# Shaping a minibinder against methyltransferase H

The starting design is a helical, 71-residue minibinder with no reliably predicted placement on its target, bacterial ribosomal RNA large subunit methyltransferase H. All structures and outcomes here come from computation, not experiment.

Target sequence: MRIIFLVVGRLKAGPERELVDEYIKRAGPIARSLGFRGIEEIEVPSGGGLDAEADRILAKLPSGAKCIRLDEFGRAQRSREFSENLAKWRDQGVPDLVFLIGGAEGYGDAVKSAVPDTLAFGPQTWPHRFVRVMVTEQVYRAVSILAGTPYHKD

Starting binder sequence: MKSAEEMLEEMEEVYEELLESLDFDALSEAFWELFEEIAEEGYTKEEIEEMFDFFIELKKSFLEEEEEANQ

Here is the predicted structure of the unmutated complex.
């Protein structure tokens, strides 16, 4: 199973870009040791309104992917539950797992209909650049839990 | 509830200790504990952005120190 971050908008050069890259860099080898095929990031252009962004998102979704959109009103998960879900989808033969991060104004209706599954990081509304760092960290934490490395502590 | 200023002072103290260890996982774990605390409190958006920006620079500085130590 590939793990894909499909994101609307470019993360500019700077500290957040470096941290996202570092988490992906650290998580990649661990994920491959667990039987995942890798961790990728795909950026689509922001702008043109929610419908134009939705078209760009849907055009990039792999066929047969498991998709979860990040949403402040979405379902919260504990880190151990999240790691168990990754392993479950891998074992079910899911070819691609996509974490979708919308633009600053959220998602168009076509995306909400196509990707009903949601995830949240608590009740707080986070700036888009923080969500990018947070989701990559949570994937790093999840693969660390599955591998039994010392990063996550209950 | 800690003030935003008190949180920033604590983050700075944690940074100095963790930079000496060069343990990225320890720094990242300390950050998530702090974020969980921030998420449950009533900080303004501006205060949250300031705390996050400080921590992002902290992690960047840590990565730079770690890279130099490994070369």
């Amino acid at each position: 199973m590939r793990i894909i971050f499909l994101v609307v908008g470019r993360l500019k050069a700077g500290p957040e870009r470096e941290l996202v890259d570092e988490y992906i860099k650290r998580a990649g080898p661990i994920a491959r040791s667990l039987g995942f095929r890798g961790i990728e990031e795909i950026e689509v252009p922001s702008g043109g309104g929610l419908d134009a962004e939705a078209d760009r998102i849907l055009a990039k979704l792999p066929s047969g992917a498991k998709c979860i959109r990040l949403d402040e009103f979405g379902r919260a998960q504990r880190s151990r539950e999240f790691s168990e879900n990754l392993a479950k989808w891998r074992d079910q033969g899911v070819p691609d797992l996509v974490f979708l991060i919308g633009g600053a104004e959220g998602y168009g209706d076509a995306v909400k209909s196509a990707v009903p599954d949601t995830l949240a990081f608590g009740p707080q509304t986070w700036p888009h650049r923080f969500v990018r760092v947070m989701v990559t960290e949570q994937v790093y934490r999840a693969v660390s839990i599955l591998a039994g490395t010392p990063y996550h502590k209950d | 509830m800690k003030s935003a200023e008190e949180m920033l002072e604590e983050m700075e103290e944690v940074y100095e200790e963790l930079l000496e260890s060069l343990d990225f996982d320890a720094l990242s774990e300390a950050f998530w504990e702090l974020f969980e605390e921030i998420a449950e409190e009533g900080y303004t958006k501006e205060e949250i952005e300031e705390m996050f920006d400080f921590f992002i620079e902290l992690k960047k500085s840590f990565l730079e120190e770690e890279e130099e130590a490994n070369q």

Each step changes the binder and is compared with the baseline, the best design so far.

## The binder's third helix

If the binder carried L63F, would its binding get stronger?

No, predicted binding stays about the same, and the baseline stands. The binder's new Phe63 rests against target Glu18, but trading leucine for an aromatic ring brings no evident advantage.

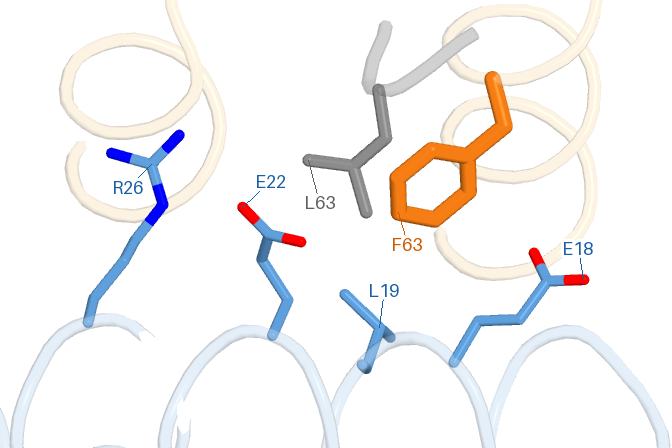
L63F with target Glu18, Leu19, Glu22 and Arg26, showing the old side chain in gray, the new in orange and target residues in blue. The close-ups each come from a single predicted structure, whose polar contacts are dashed; the text goes by what most predictions agree on, which may be fewer bonds.

What happens to binding in the L63I variant?

It is predicted to stay put, so the binder keeps Leu63. Isoleucine also meets target Glu18, an acidic residue that may offer little to either oily replacement.

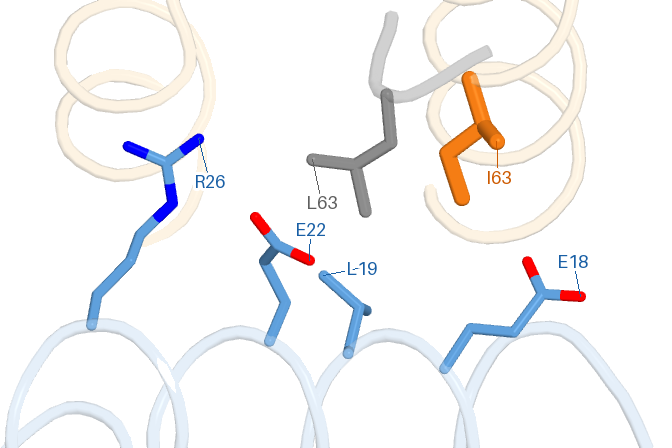
L63I with target Glu18, Leu19, Glu22 and Arg26.

How is binding affected by I48N?

Positively, by prediction, and this variant becomes the baseline. The binder's Asn48 lies against target Trp126, where the isoleucine design had no dependable placement. A polar amide may help set the binder's orientation.

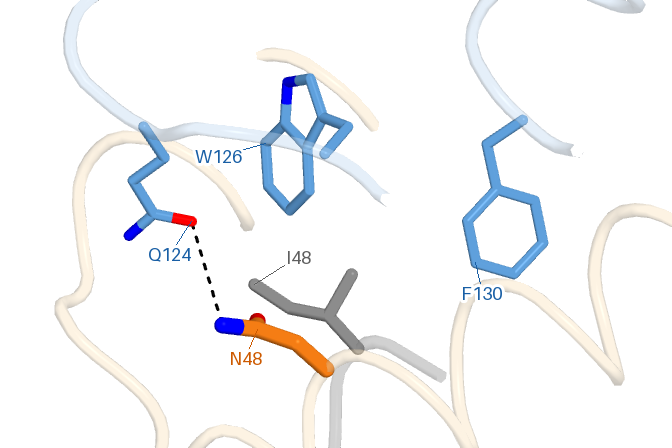
I48N with target Gln124, Trp126 and Phe130.

Where does the I56V variant stand relative to the baseline?

Ahead in predicted binding, so the change is kept. The binder's Ile56 touches target Pro15, Glu16, Leu19, Phe130 and Val133, while valine retains only the first three. Elsewhere, binder Phe24 gains contact with target Tyr23 and Arg26, and binder Asp25 forms a salt bridge to that arginine. Shedding one carbon may let the whole binder seat better.

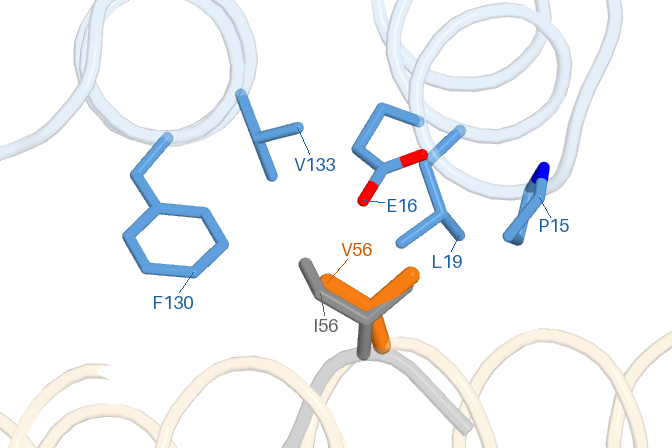
I56V with target Pro15, Glu16, Leu19, Phe130 and Val133.

## Aromatic residues of the second helix

Gain, loss or no change from F24L?

A predicted loss, so the binder keeps Phe24. Its ring lies against target Tyr23 and Arg26, whereas leucine only grazes target Arg141 and Tyr151. The binder shifts, finding contacts with target Pro123, Pro127 and Phe130, while its Asp25 parts from target Arg26, Tyr140 and Tyr151. The ring probably helps hold that neighboring aspartate in place.

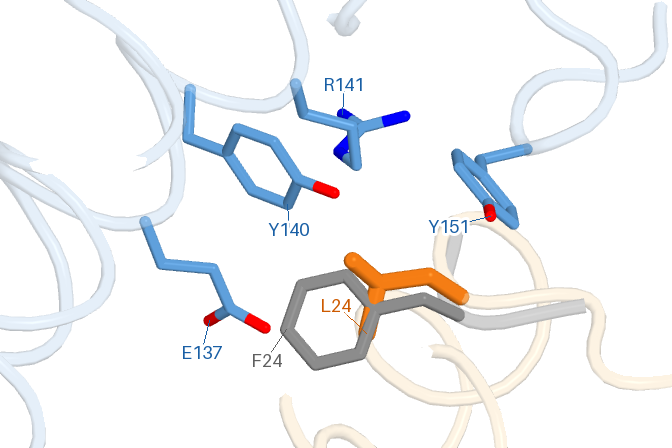
F24L with target Glu137, Tyr140, Arg141 and Tyr151, the old binder overlaid on the new pose.

Which word fits the W32H variant's binding: stronger or weaker?

Weaker, as modelled, and the change is dropped. The binder's Trp32 contacts target Phe121, Glu137, Gln138 and Arg141. Histidine meets target Ala76 instead, and binder Glu41 loses its backbone hydrogen bond with target Gln124. The smaller, more polar ring seems unable to cover the same patch.

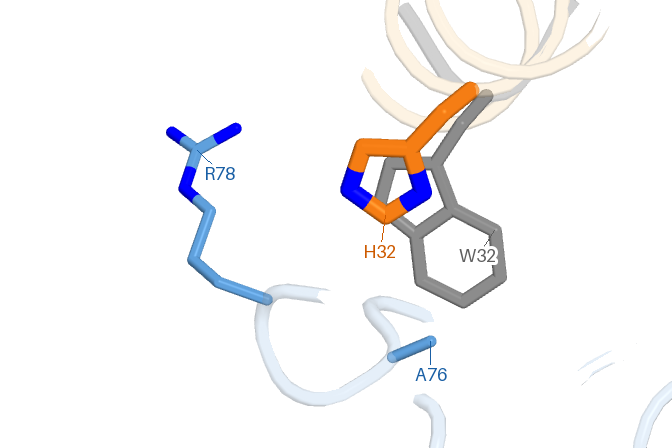
W32H with target Ala76 and Arg78, the old binder overlaid on the new pose.

## The third helix and the loop before it

If the binder carried V56R, would it hold the target more tightly?

No, predicted binding weakens greatly, and Val56 stays. The binder's valine sits against target Pro15, Glu16 and Leu19; with arginine, no reliable placement emerges. A long, charged side chain probably fits poorly here, despite the nearby glutamate.

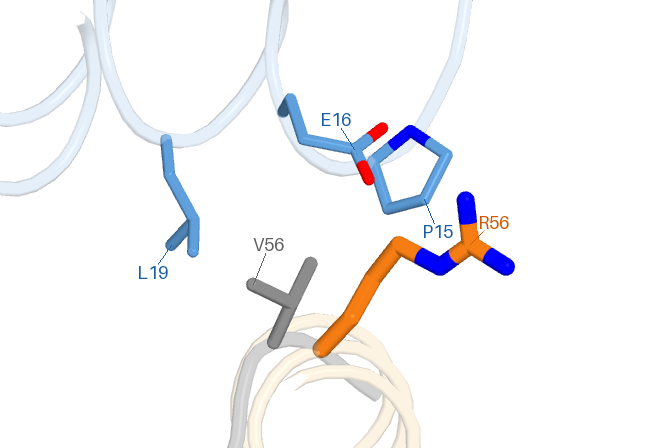
V56R with target Pro15, Glu16 and Leu19, the variant overlaid on the earlier pose.

What happens to binding with E41H?

It is expected to fall sharply, so the baseline holds. Glu41, in the binder's loop, has a backbone hydrogen bond with target Gln124, while the histidine variant cannot be placed with confidence. A backbone contact alone does not explain such sensitivity to the side chain.

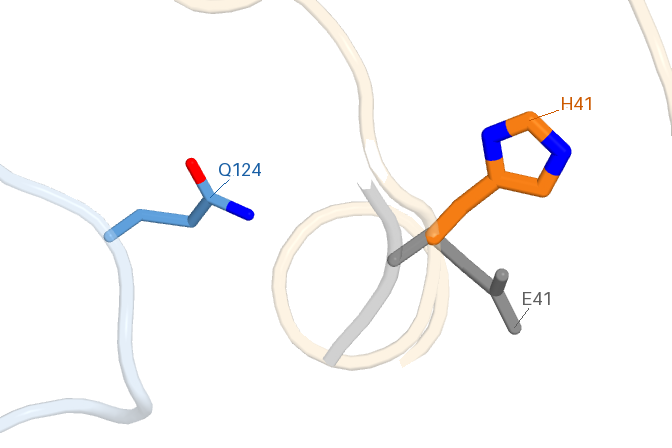
E41H with target Gln124.

How does F52R affect binding?

Very negatively, by prediction, and it is discarded. The binder's Phe52 nestles among target Trp126, Phe130, Val133 and Met134. Arginine leaves the binder without a settled position, plausibly because burying a charge in this hydrophobic patch is costly.

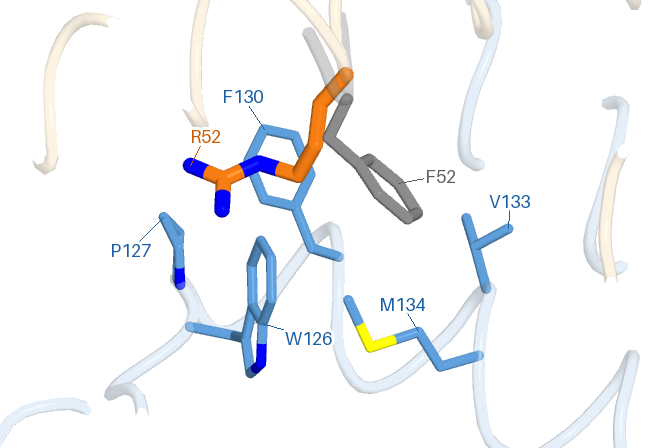
F52R with target Trp126, Pro127, Phe130, Val133 and Met134, the variant overlaid on the earlier pose.

Where does F52L stand against the baseline?

Far behind in computed binding, so it is not kept. Phenylalanine's fit against target Trp126, Phe130, Val133 and Met134 again gives way to an uncertain placement. Hydrophobicity alone appears insufficient, and leucine may lack the necessary reach or shape.

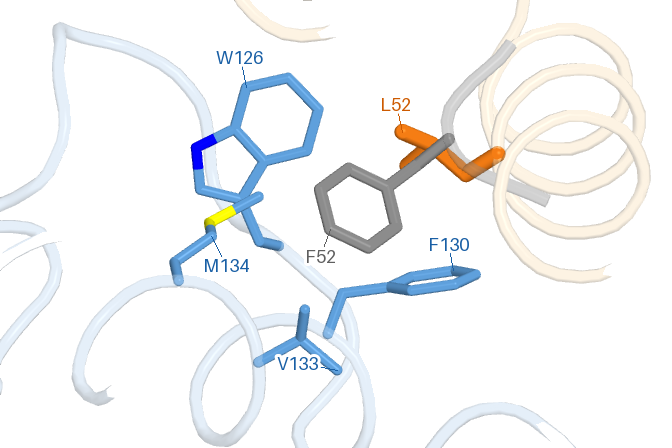
F52L with target Trp126, Phe130, Val133 and Met134.

## Around target Pro15 and Gln124

Does K60A bring a gain, a loss or no change?

A predicted gain, and it joins the baseline. The binder's Lys60 touches target Pro15 and forms a salt bridge with target Glu18; alanine keeps only the proline contact. Binder Phe24 now reaches target Leu19, although binder Glu67 comes near the like-charged target Glu22. A small, helix-favoring residue may improve the fit enough to outweigh the lost salt bridge.

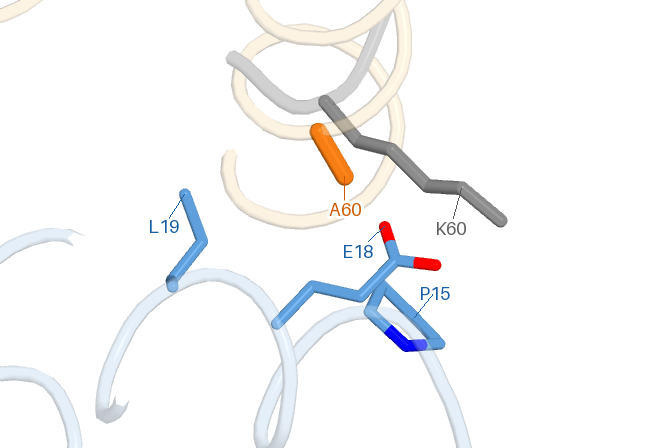
K60A with target Pro15, Glu18 and Leu19.

Is binding stronger or weaker with E41G?

Stronger, as modelled, and the change carries forward. The binder's Gly41 merely brushes target Pro123 and Gln124, without glutamate's backbone hydrogen bond. Binder Asn48 also loses a hydrogen bond to target Gln124, while binder Val56 gains contact with target Phe130. Glycine may let the loop bend in a way that glutamate and histidine resist.

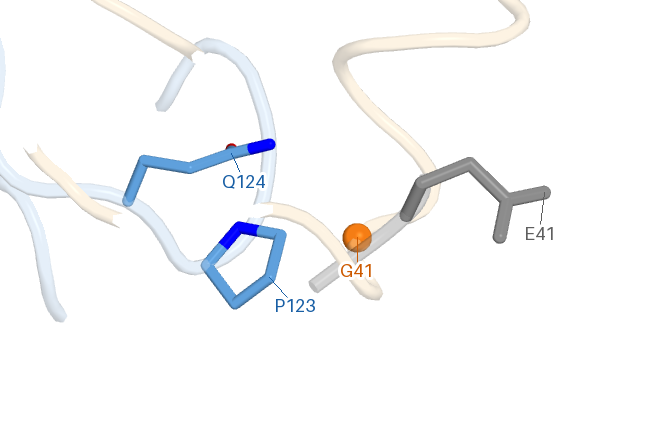
E41G with target Pro123 and Gln124.

If the binder carried N48L, would binding strengthen?

No, it is predicted to weaken, so the binder retains Asn48. Both side chains contact target Gln124 and Trp126, but with leucine, binder Ile38 loses its backbone hydrogen bond with that glutamine. Asparagine outperforms both isoleucine and leucine, suggesting that this spot suits a small polar group.

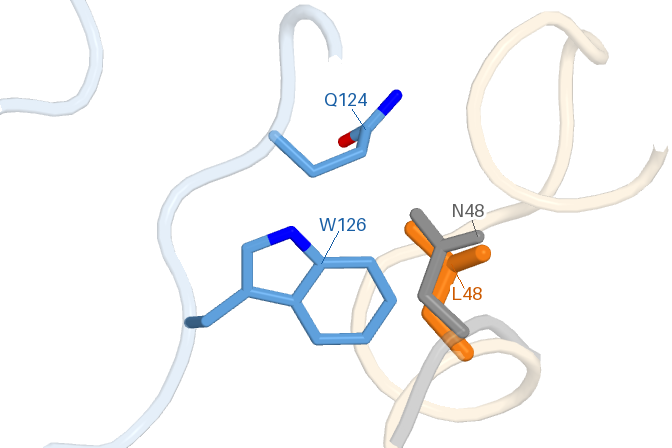
N48L with target Gln124 and Trp126.

What becomes of binding in the A60E variant?

It drops steeply in the prediction, and the binder keeps Ala60. Glutamate still touches target Pro15 but brings negative charge close to target Glu18. Binder Phe24 loses target Leu19, binder Val56 loses target Phe130, and binder Glu66 replaces Glu67 near target Glu22. Repulsion and added bulk probably both disturb the fit.

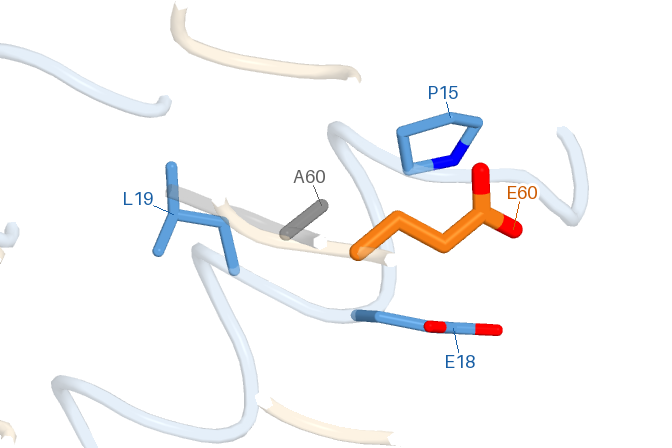
A60E with target Pro15, Glu18 and Leu19.

## The ends of the second helix

How is binding affected by I38L?

Negatively, by prediction, leaving the baseline unchanged. The binder's Ile38 has a backbone hydrogen bond with target Gln124, whereas leucine leans on target Trp126. Binder Glu67 is no longer close to target Glu22, but that relief apparently does not make up for the lost bond.

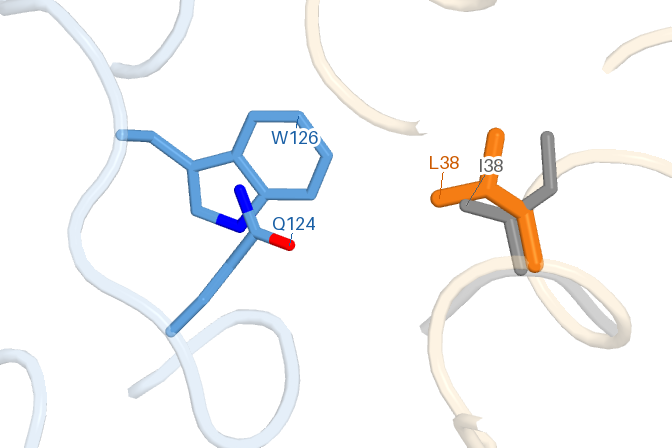
I38L with target Gln124 and Trp126.

Where does the F24E variant fall relative to the baseline?

Far behind in predicted binding, so it is set aside. The binder's Phe24 contacts target Leu19, Tyr23 and Arg26. Glutamate instead hydrogen-bonds to target Tyr140 and engages target Arg141 through packing, a salt bridge and a backbone hydrogen bond. The binder shifts, and its Glu29 pairs with target Arg78, but its Asp25 loses target Arg26, Tyr140 and Tyr151. As with leucine, new contacts seem a poor exchange for the arrangement the ring supports.

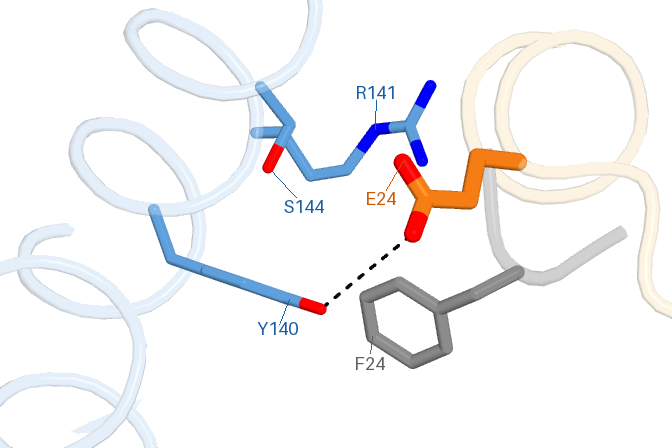
F24E with target Tyr140, Arg141 and Ser144, the old binder overlaid on the new pose.

## Around target Phe130

Gain, loss or no change from F52M, D53S and F55M together?

A predicted gain, and all three enter the baseline. The binder's Met52 keeps phenylalanine's contacts with target Trp126, Phe130 and Met134, though not Val133. Binder Asp53 lies against target Phe130 and near the like-charged target Glu16; serine removes that charge and only skims the ring. Binder position 55 has no consistent target contact before or after, and binder Ala39 gains a backbone hydrogen bond with target Gln124. Flexible methionine may fit where branched leucine cannot, and reduced repulsion may help, but no single change can be credited.

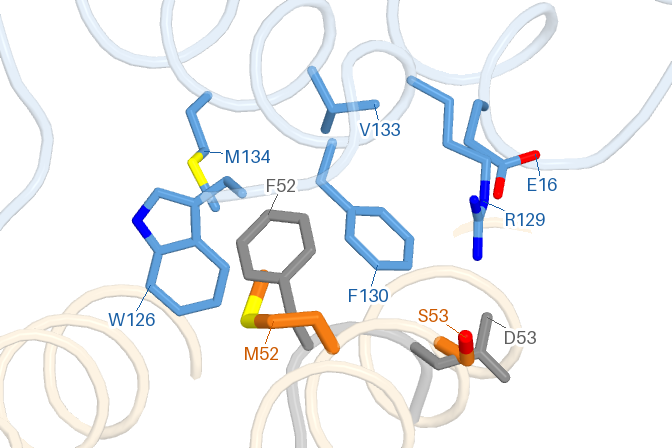
F52M and D53S with target Glu16, Trp126, Phe130, Val133 and Met134.

Stronger or weaker: which describes binding with S53V?

Neither; predicted binding is about equal, and the binder keeps Ser53. Valine rests more fully on target Phe130 than serine does, with no apparent benefit.

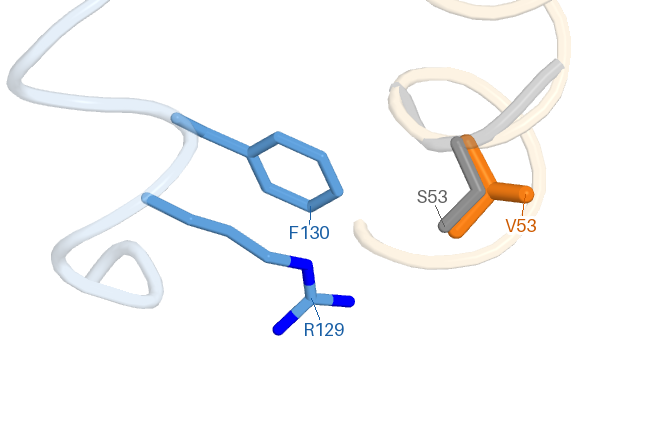
S53V with target Arg129 and Phe130.

## The whole interface

The best design combines E41G, I48N, F52M, D53S, F55M, I56V and K60A. Its predicted binding is far better than the starting design's, and its interface is modelled with confidence.

Final binder sequence: MKSAEEMLEEMEEVYEELLESLDFDALSEAFWELFEEIAEGGYTKEENEEMMSFMVELKASFLEEEEEANQ

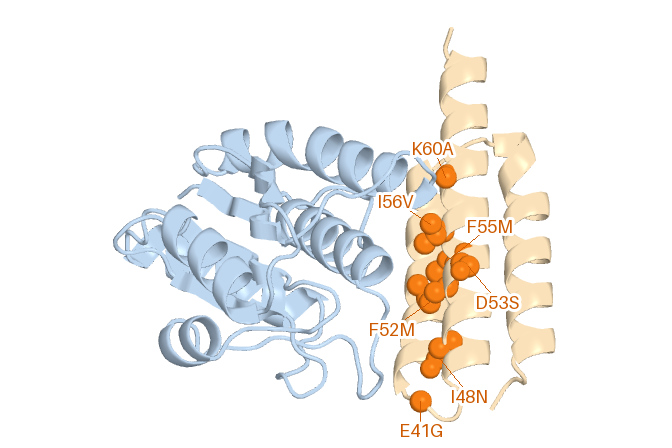
The final complex, with the target pale blue, the binder pale orange and side chains that differ from the start as orange spheres.

On the binder's second helix, the predictions favor large aromatics: Phe24 against target Leu19, Tyr23 and Arg26, and Trp32 against target Glu137, Gln138 and Arg141. Binder Asp25 and Glu29 add salt bridges to target Arg26 and Arg141, respectively. Near target Gln124, they favor binder Ile38 with its backbone hydrogen bond, a flexible Gly41 and a polar Asn48.

On the third helix, they favor methionine or phenylalanine at binder position 52, facing target Trp126, Phe130 and Met134, and small nonpolar residues at binder positions 56 and 60, beside target Pro15. Binder position 53 accepts serine or valine, while position 63 shows no preference among the residues compared in the starting design.

The binder changes that the predictions disfavor are replacing the ring at 24, histidine at 32 or 41, leucine at 38, 48 or 52, arginine at 52 or 56, and glutamate at 60, next to target Glu18.